Designing a minibinder for restriction endonuclease subunit S from Weissella confusa

A loop methionine, flanked by an isoleucine and a proline, is the most distinctive residue of this site on restriction endonuclease subunit S from Weissella confusa. The sequence shown may be one domain of the protein. All structures and binding effects here are computed, and none is measured.

Target sequence: NDNLVDVLQTVYHTLLLHSNDKSELDNVADLIKDSVKSEKLQSEPYVPIDTIPMHTLFLNDFRPTTDAKSGLIRFNKHDISFGSMRAYFHRLSIAPFAGVTRTTTFVIRPQNLKILPELSLVLFEDSFINYASATSKGSIMPYASWEAVKNYEIPLFSEADYRKLKSLFTKTFEVVYLNNLEISNLTNIRDVLLSKSIN

Starting 80-residue minibinder: HKPSPEENQESKDFSKGVRDELDDIAESGKKDPEMDQYLEGSLQAWENSLKNSGGFDEEAREAIRQTVEALRKLIEKRKQ

In silico complex, binder last:
């Protein structure tokens, strides 16, 4: 999985050489503040900071809905979670499903799905993390606000380059999901067989 | 510079959100040295926030103090 992210980053850096224009984070993405109380949840997966990885874009863990207690925001599939406290800036993932997380996590929604692959890679880069860290050090409180990061520059690509990045990104997701599903199915079959053997 | 009423409320809400999140981390019980390293750094940052919180109202200062204490307790528990 680390190799898959490295490939995406390599392609992204190559496309940067062709970029001649730029926008700002707030012009291409929205901060989502869809608050919800735990009493209103049914079966939404719960994705707190300890389930959000540091070294991949791909979420591979979540907690049951019953662990979600307070300070919750809903996210949709393809939303990007980013830890908003300086200690958590390295924790970022793209949601493979709808669910809930805590208010200490930014939920960032691309305004157009075509930009999701670029947006996730931009936010994953050390340059963004360093930017967020620098803007938070002047604050009394140890977290970044959206106001502090919303002007970060986002490269604009040609439509052809967006399609190229999207195609690679989609194939990467398919490989990760197929591997996770295959492992889960084999584990379930093994556990059933072991249970019957032991009896 | 004196925080606005909105900034005081935001500080209280975020401080509580962090405490609730620390409860999640405590409940998971996972061994995670990267999380332990970040918790130590977070404690230092929150201690500095409390030290510099003189302009906040008392409820906001108390909320910050509670998060400092929650960080201390979690870090100590995770060492066991």
């Amino acid at each position: 999985n680390d190799n898959l992210v490295d490939v995406l980053q390599t392609v992204y850096h190559t496309l940067l050489l062709h970029s001649n224009d730029k926008s700002e984070l707030d012009n291409v993405a929205d901060l989502i503040k869809d608050s919800v109380k735990s009493e209103k949840l049914q079966s939404e997966p719960y994705v707190p900071i300890d389930t959000i990885p540091m070294h991949t874009l791909f979420l591979n863990d979540f907690r049951p809905t019953t662990d979600a207690k307070s300070g919750l925001i809903r996210f949709n599939k393809h939303d990007i979670s980013f830890g908003s406290m300086r200690a958590y800036f390295h924790r970022l993932s793209i949601a493979p499903f709808a669910g809930v997380t805590r208010t200490t996590t930014f939920v960032i929604r691309p305004q157009n799905l075509k930009i999701l692959p670029e947006l996730s890679l931009v936010l994953f880069e050390d340059s963004f993390i360093n930017y967020a860290s620098a803007t938070s050090k002047g604050s009394i409180m140890p977290y970044a606000s959206w106001e502090a990061v919303k002007n970060y520059e986002i490269p604009l690509f040609s439509e052809a380059d967006y399609r190229k990045l999207k195609s690679l990104f989609t194939k990467t997701f398919e490989v990760v999901y197929l591997n996770n599903l295959e492992i889960s199915n084999l584990t379930n079959i093994r556990d059933v067989l072991l249970s019957k053997s032991i009896n | 510079h004196k925080p606005s009423p909105e900034e005081n409320q935001e500080s209280k809400d975020f401080s509580k959100g962090v405490r609730d999140e620390l409860d999640d981390i405590a409940e998971s019980g996972k061994k995670d040295p990267e999380m332990d390293q970040y918790l130590e750094g977070s404690l230092q940052a929150w201690e500095n926030s409390l030290k510099n919180s003189g302009g906040f109202d008392e409820e906001a200062r108390e909320a910050i103090r509670q998060t400092v204490e929650a960080l201390r307790k979690l870090i100590e528990k995770r060492k066991q």

That methionine is the target's M141, between I140 and P142. The binder surrounds this loop with S11 from helix 1, A45, W46 and S49 from helix 2, F56 from a loop and I64 from helix 3. Binder F14 and V18 lie against target M85, and further along helix 1, D20, D24 and E27 meet target R102, R63 and K69. Each candidate adds mutations to the best design so far, and they carry forward only if it takes over that role.

I'd call the first candidate, E10K/G17Y, a loser for predicted binding, by a wide margin. Both positions are on helix 1, where E10 grazes target Y143 and G17 grazes target R102 and T104. The candidate has no reliable placement on the target. Glycine may leave room that tyrosine overfills, though the charge reversal could also matter.

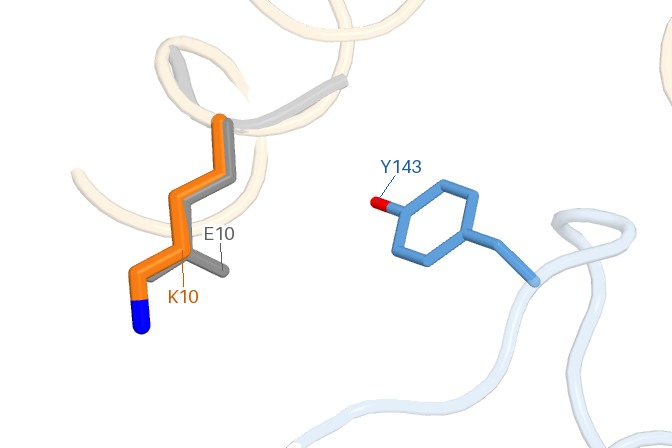
E10K near target Y143, overlaid on the earlier pose, with the old side chain gray, the new one orange and target residues blue. Throughout, dashed lines are the polar contacts of just the one model drawn; the description keeps to bonds found in a majority of the models.

When F14V/A45D is introduced, predicted binding declines sharply. F14 rests against target M85, T104 and Y143, and A45 against target P142. No trustworthy complex emerges afterwards. Valine removes the aromatic ring and aspartate puts a charge against a nonpolar proline, so either could be responsible.

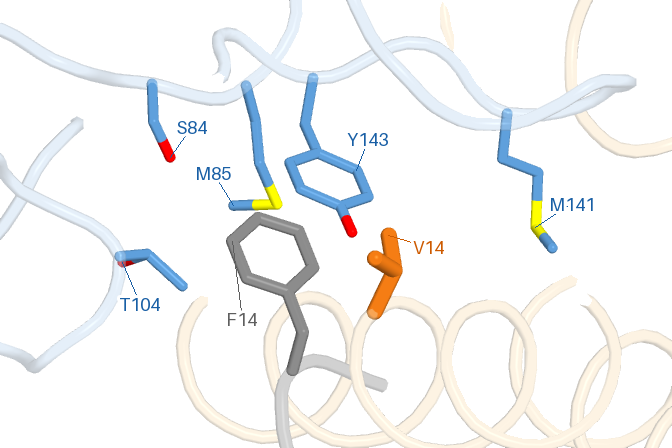
F14V with target S84, M85, T104, M141 and Y143.

With F14L/D24R, predicted target engagement is greatly reduced, and the binder again finds no dependable position. Leucine keeps position 14 hydrophobic but lacks the flat ring. D24 hydrogen-bonds to target Y46 and forms a salt bridge with target R102, so an arginine there would probably face repulsion.

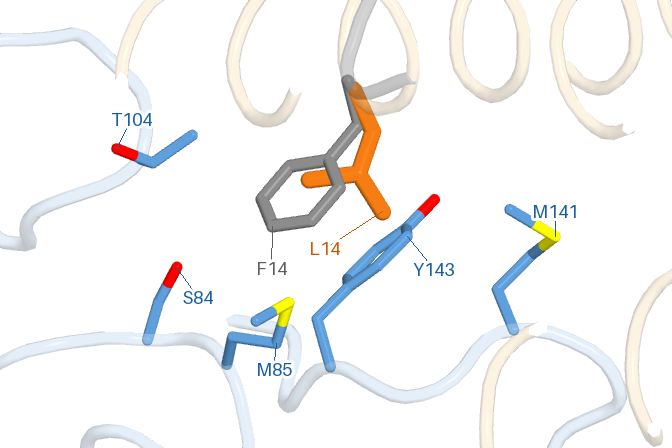
F14L overlaid on the earlier pose, with target S84, M85, T104, M141 and Y143.

I'd call D32S/W46F a winner for predicted binding, and it becomes the best design so far. Loop residue 32 gives up its salt bridge to target R91, while F46 touches target M85, M141 and P142 just as tryptophan does. Binder F14 now reaches target P142, and Q37 meets target F89. The smaller ring may let the helices settle closer, but the two mutations share the credit.

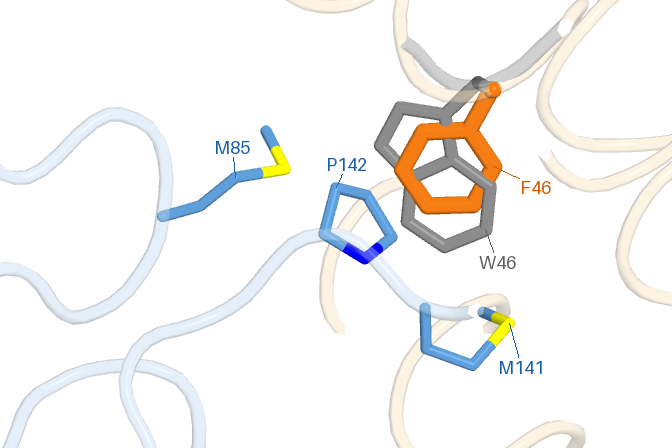
W46F with target M85, M141 and P142.

When D20E/E27R is added, predicted binding improves greatly, and this candidate takes over as the best design so far. The longer E20 keeps the salt bridge to target R102 and leans on target S70. R27 loses the bridge to target R63 and lies along target K69, while binder D24 switches its bridge from R102 to R63. Each of these arginines now has its own acidic partner, which may explain the gain despite like charges near each other: binder R27 by target R102, and binder D24 by target D50.

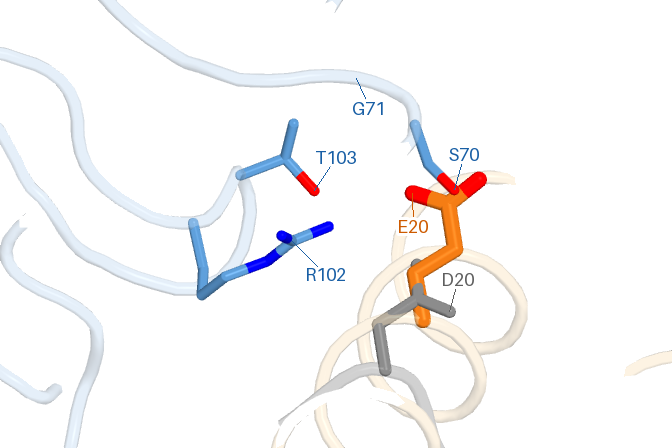
D20E with target S70, G71, R102 and T103.

For F14Y/S49M, predicted engagement is lower than in the best design so far. Y14 adds hydrogen bonds to target S84 and the M85 backbone but leaves P142. M49 trades serine's hydrogen bond to the target I140 backbone for contact with M141 and P142. Binder S11 and I64 both lose M141, suggesting that the added bulk disturbs the fit around this loop.

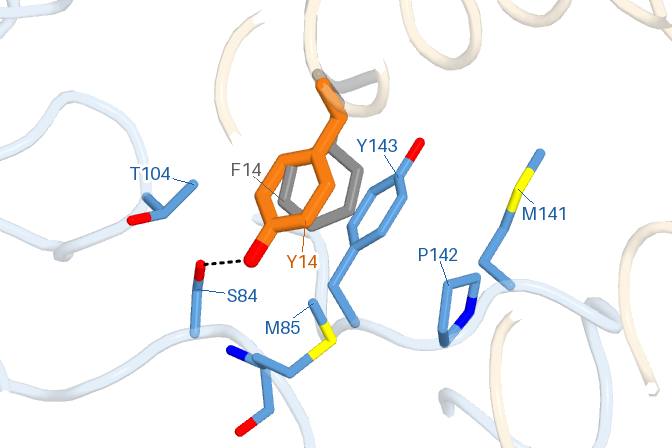
F14Y with target S84, M85, T104, M141, P142 and Y143.

I'd call D24M/F46L a heavy loser in the predictions, which cannot place it with any certainty. Methionine cannot reproduce D24's hydrogen bond to target Y46 or its salt bridge to R63, and leucine removes the ring beside target M141 and P142. Relieving the like-charge approach to target D50 evidently does not compensate.

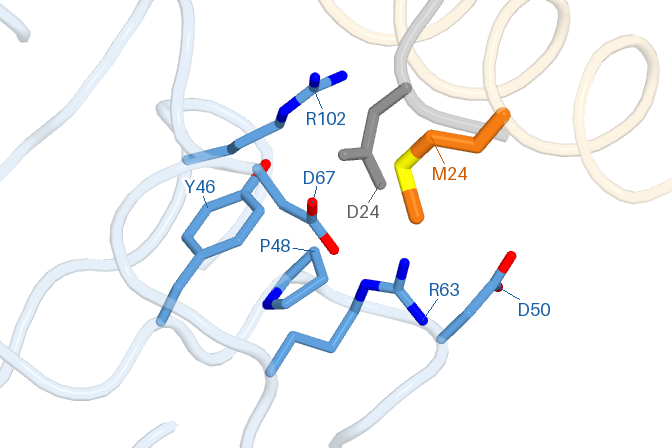
D24M with target Y46, P48, D50, R63, D67 and R102.

When E10Y/Y38H is introduced, modelled binding falls steeply. Y10 makes fuller contact with target Y143 than glutamate does. On helix 2, Y38 lies against target M85, R86 and F89, whereas H38 keeps M85, shifts to A87 and Y88, and hydrogen-bonds to Y88. Losing R86 and F89 may matter, but the contacts do not readily explain so large a drop.

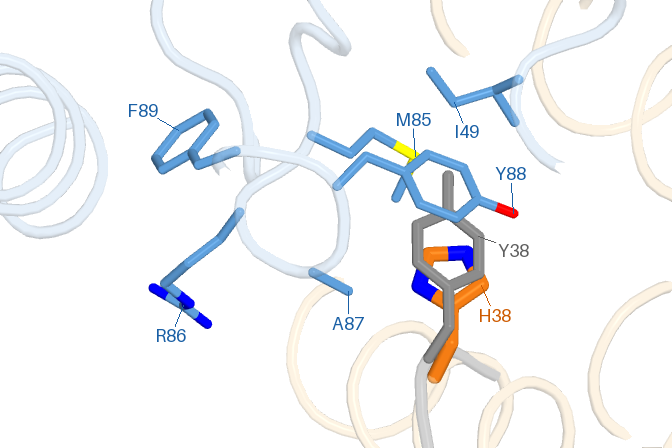
Y38H with target I49, M85, R86, A87, Y88 and F89.

The computed effect of E20P/A45M is much weaker engagement. P20 still touches target R102 but cannot form a salt bridge, and proline tends to distort a helix. M45 keeps target P142 and adds R86. Meanwhile binder D24 loses its bridge to target R63 and binder R27 leaves target K69, so disruption of the charged patch is a plausible cause.

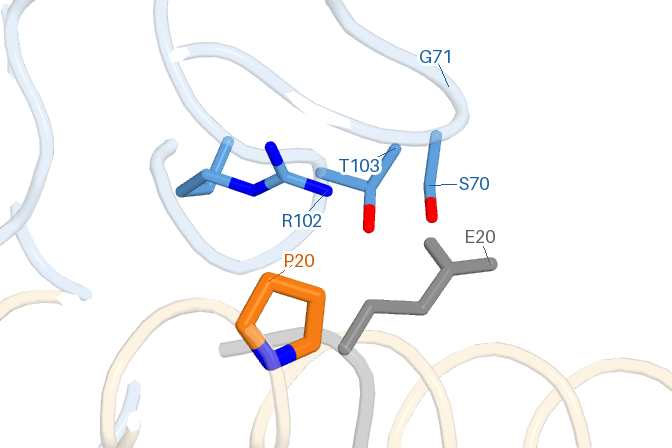
E20P with target S70, G71, R102 and T103.

I'd call E20S/E34L another big loser for predicted binding, with no credible bound arrangement. Serine is short and uncharged, so it cannot replace E20's salt bridge to target R102. On helix 2, E34 touches target M54, and although leucine looks a reasonable neighbour for methionine, the pair fails to hold the interface.

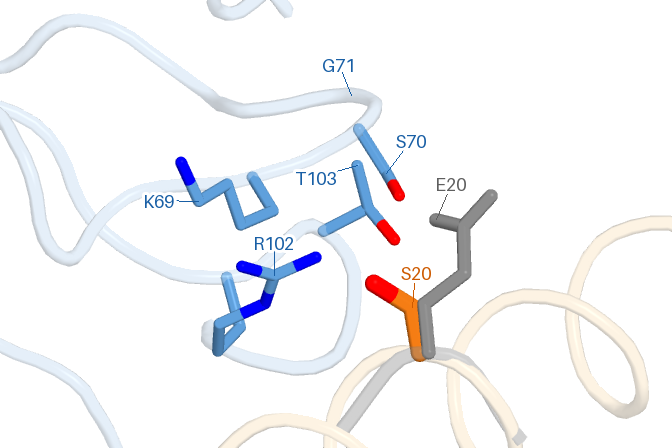
E20S overlaid on the earlier pose, with target K69, S70, G71, R102 and T103.

When R27V/Q37G is introduced, expected binding drops a long way. R27 lies along target K69 and Q37 just brushes target F89, while neither replacement keeps a lasting contact. Binder Y38 also slips off target M85. Valine is probably too short to reach K69, and glycine may destabilize helix 2.

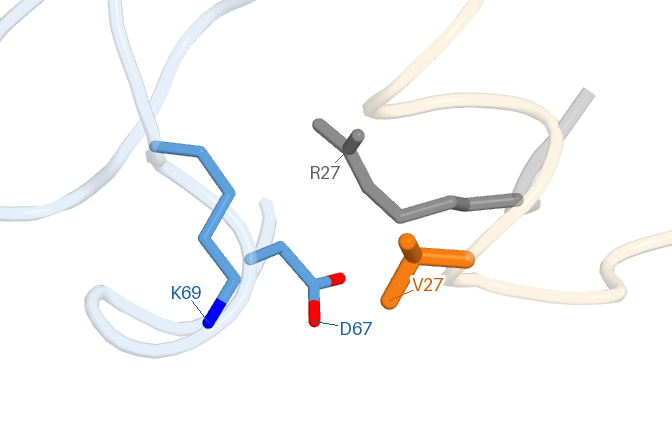
R27V with target D67 and K69.

With E34I/Y38E, predicted engagement is far below that of the best design so far, and no convincing complex forms. Isoleucine replaces the glutamate beside target M54, and a charged side chain replaces the ring against target M85, R86 and F89. As with histidine, the result is consistent with that patch preferring a large aromatic residue.

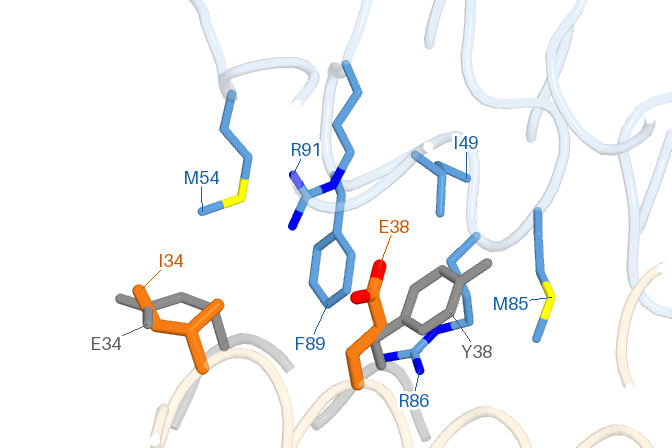
Y38E and E34I with target I49, M54, M85, R86, F89 and R91.

I'd call G17S/V18L a loser for modelled binding, and a large one. G17 only skims target T103 and T104, whereas S17 hydrogen-bonds to T103. L18 touches target M85 as valine does. However, binder F14 loses target P142 and binder E20 loses target S70, so the extra volume may nudge helix 1 out of place.

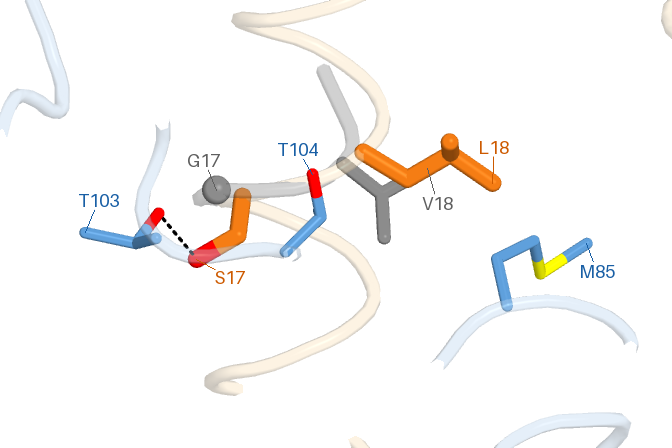
G17S and V18L with target M85, T103 and T104.

When F14M/E34R is introduced, predicted binding declines. M14 keeps target T104 and Y143 and reaches F106, but lets go of M85 and P142. R34 no longer holds target M54, and binder E21 loses its hydrogen bond to target T104. Phenylalanine seems to span this patch better than any replacement tried, although each comes with a second mutation.

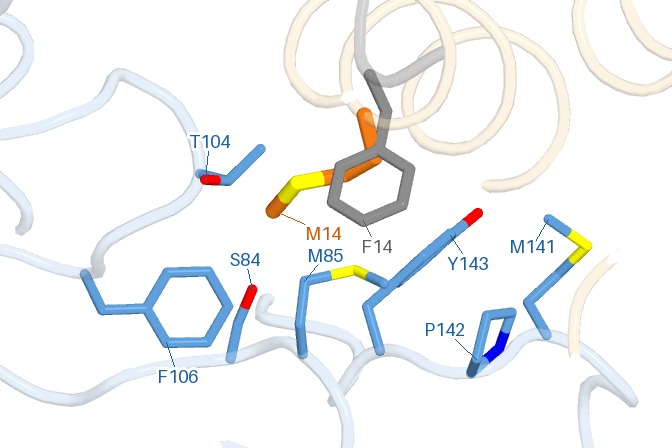
F14M with target S84, M85, T104, F106, M141, P142 and Y143.

For G17H/S28Y, computed engagement is sharply reduced. H17 rests on target T103 and hydrogen-bonds to it. Further along helix 1, S28 hardly reaches target D50 and R63, while Y28 lies against R63 and D67. Yet binder V18 loses target M85 and binder E20 loses target S70. As with serine and tyrosine, a side chain at 17 may keep the helix from lying close.

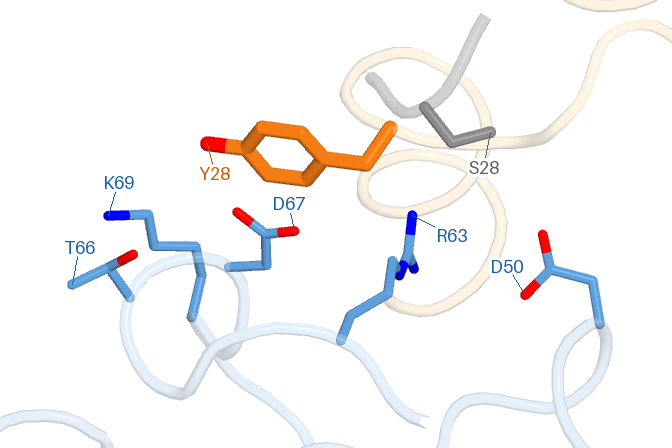
S28Y with target D50, R63, T66, D67 and K69.

The best design overall is the start plus D32S/W46F and D20E/E27R. It is predicted to bind far better than the starting design, with a confidently modelled interface.

Final sequence: HKPSPEENQESKDFSKGVREELDDIARSGKKSPEMDQYLEGSLQAFENSLKNSGGFDEEAREAIRQTVEALRKLIEKRKQ

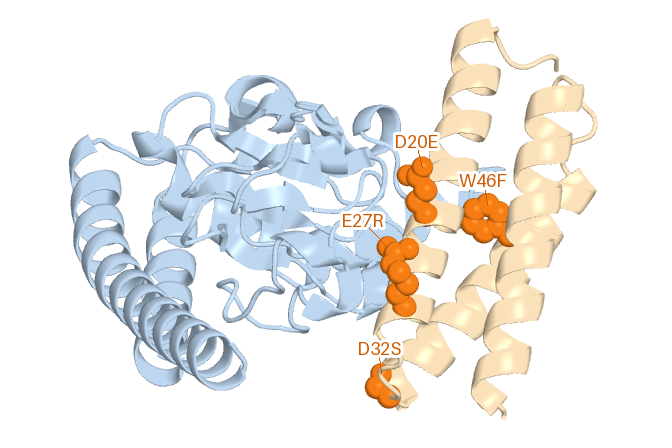
The final complex, with the target pale blue, the binder pale orange and side chains that differ from the start as orange spheres.

Because the mutations come in pairs, the preferences at single positions are inferences. At the nonpolar end of the site, the predictions favor phenylalanine at binder positions 14 and 46, against the target's M85 and its M141 to Y143 stretch. They favor small residues nearby, with A45 against target P142 and S49 bonding to the I140 backbone, while S11, F56 and I64 enclose M141. Binder V18 and Y38 cover target M85, with Y38 extending to R86 and F89.

At the charged end, the predictions favor acids at binder positions 20 and 24, with E20 paired to target R102 and D24 to target R63 and Y46. They also favor the long R27 beside target K69, and keeping E34 by target M54. The salt bridge from binder position 32 appears dispensable. They disfavor removing the acids at 20 and 24, replacing the rings at 14, 38 and 46 with nonaromatic side chains, and adding any of the side chains tried at 17. Extra hydrogen bonds do not rescue candidates that lose existing packing.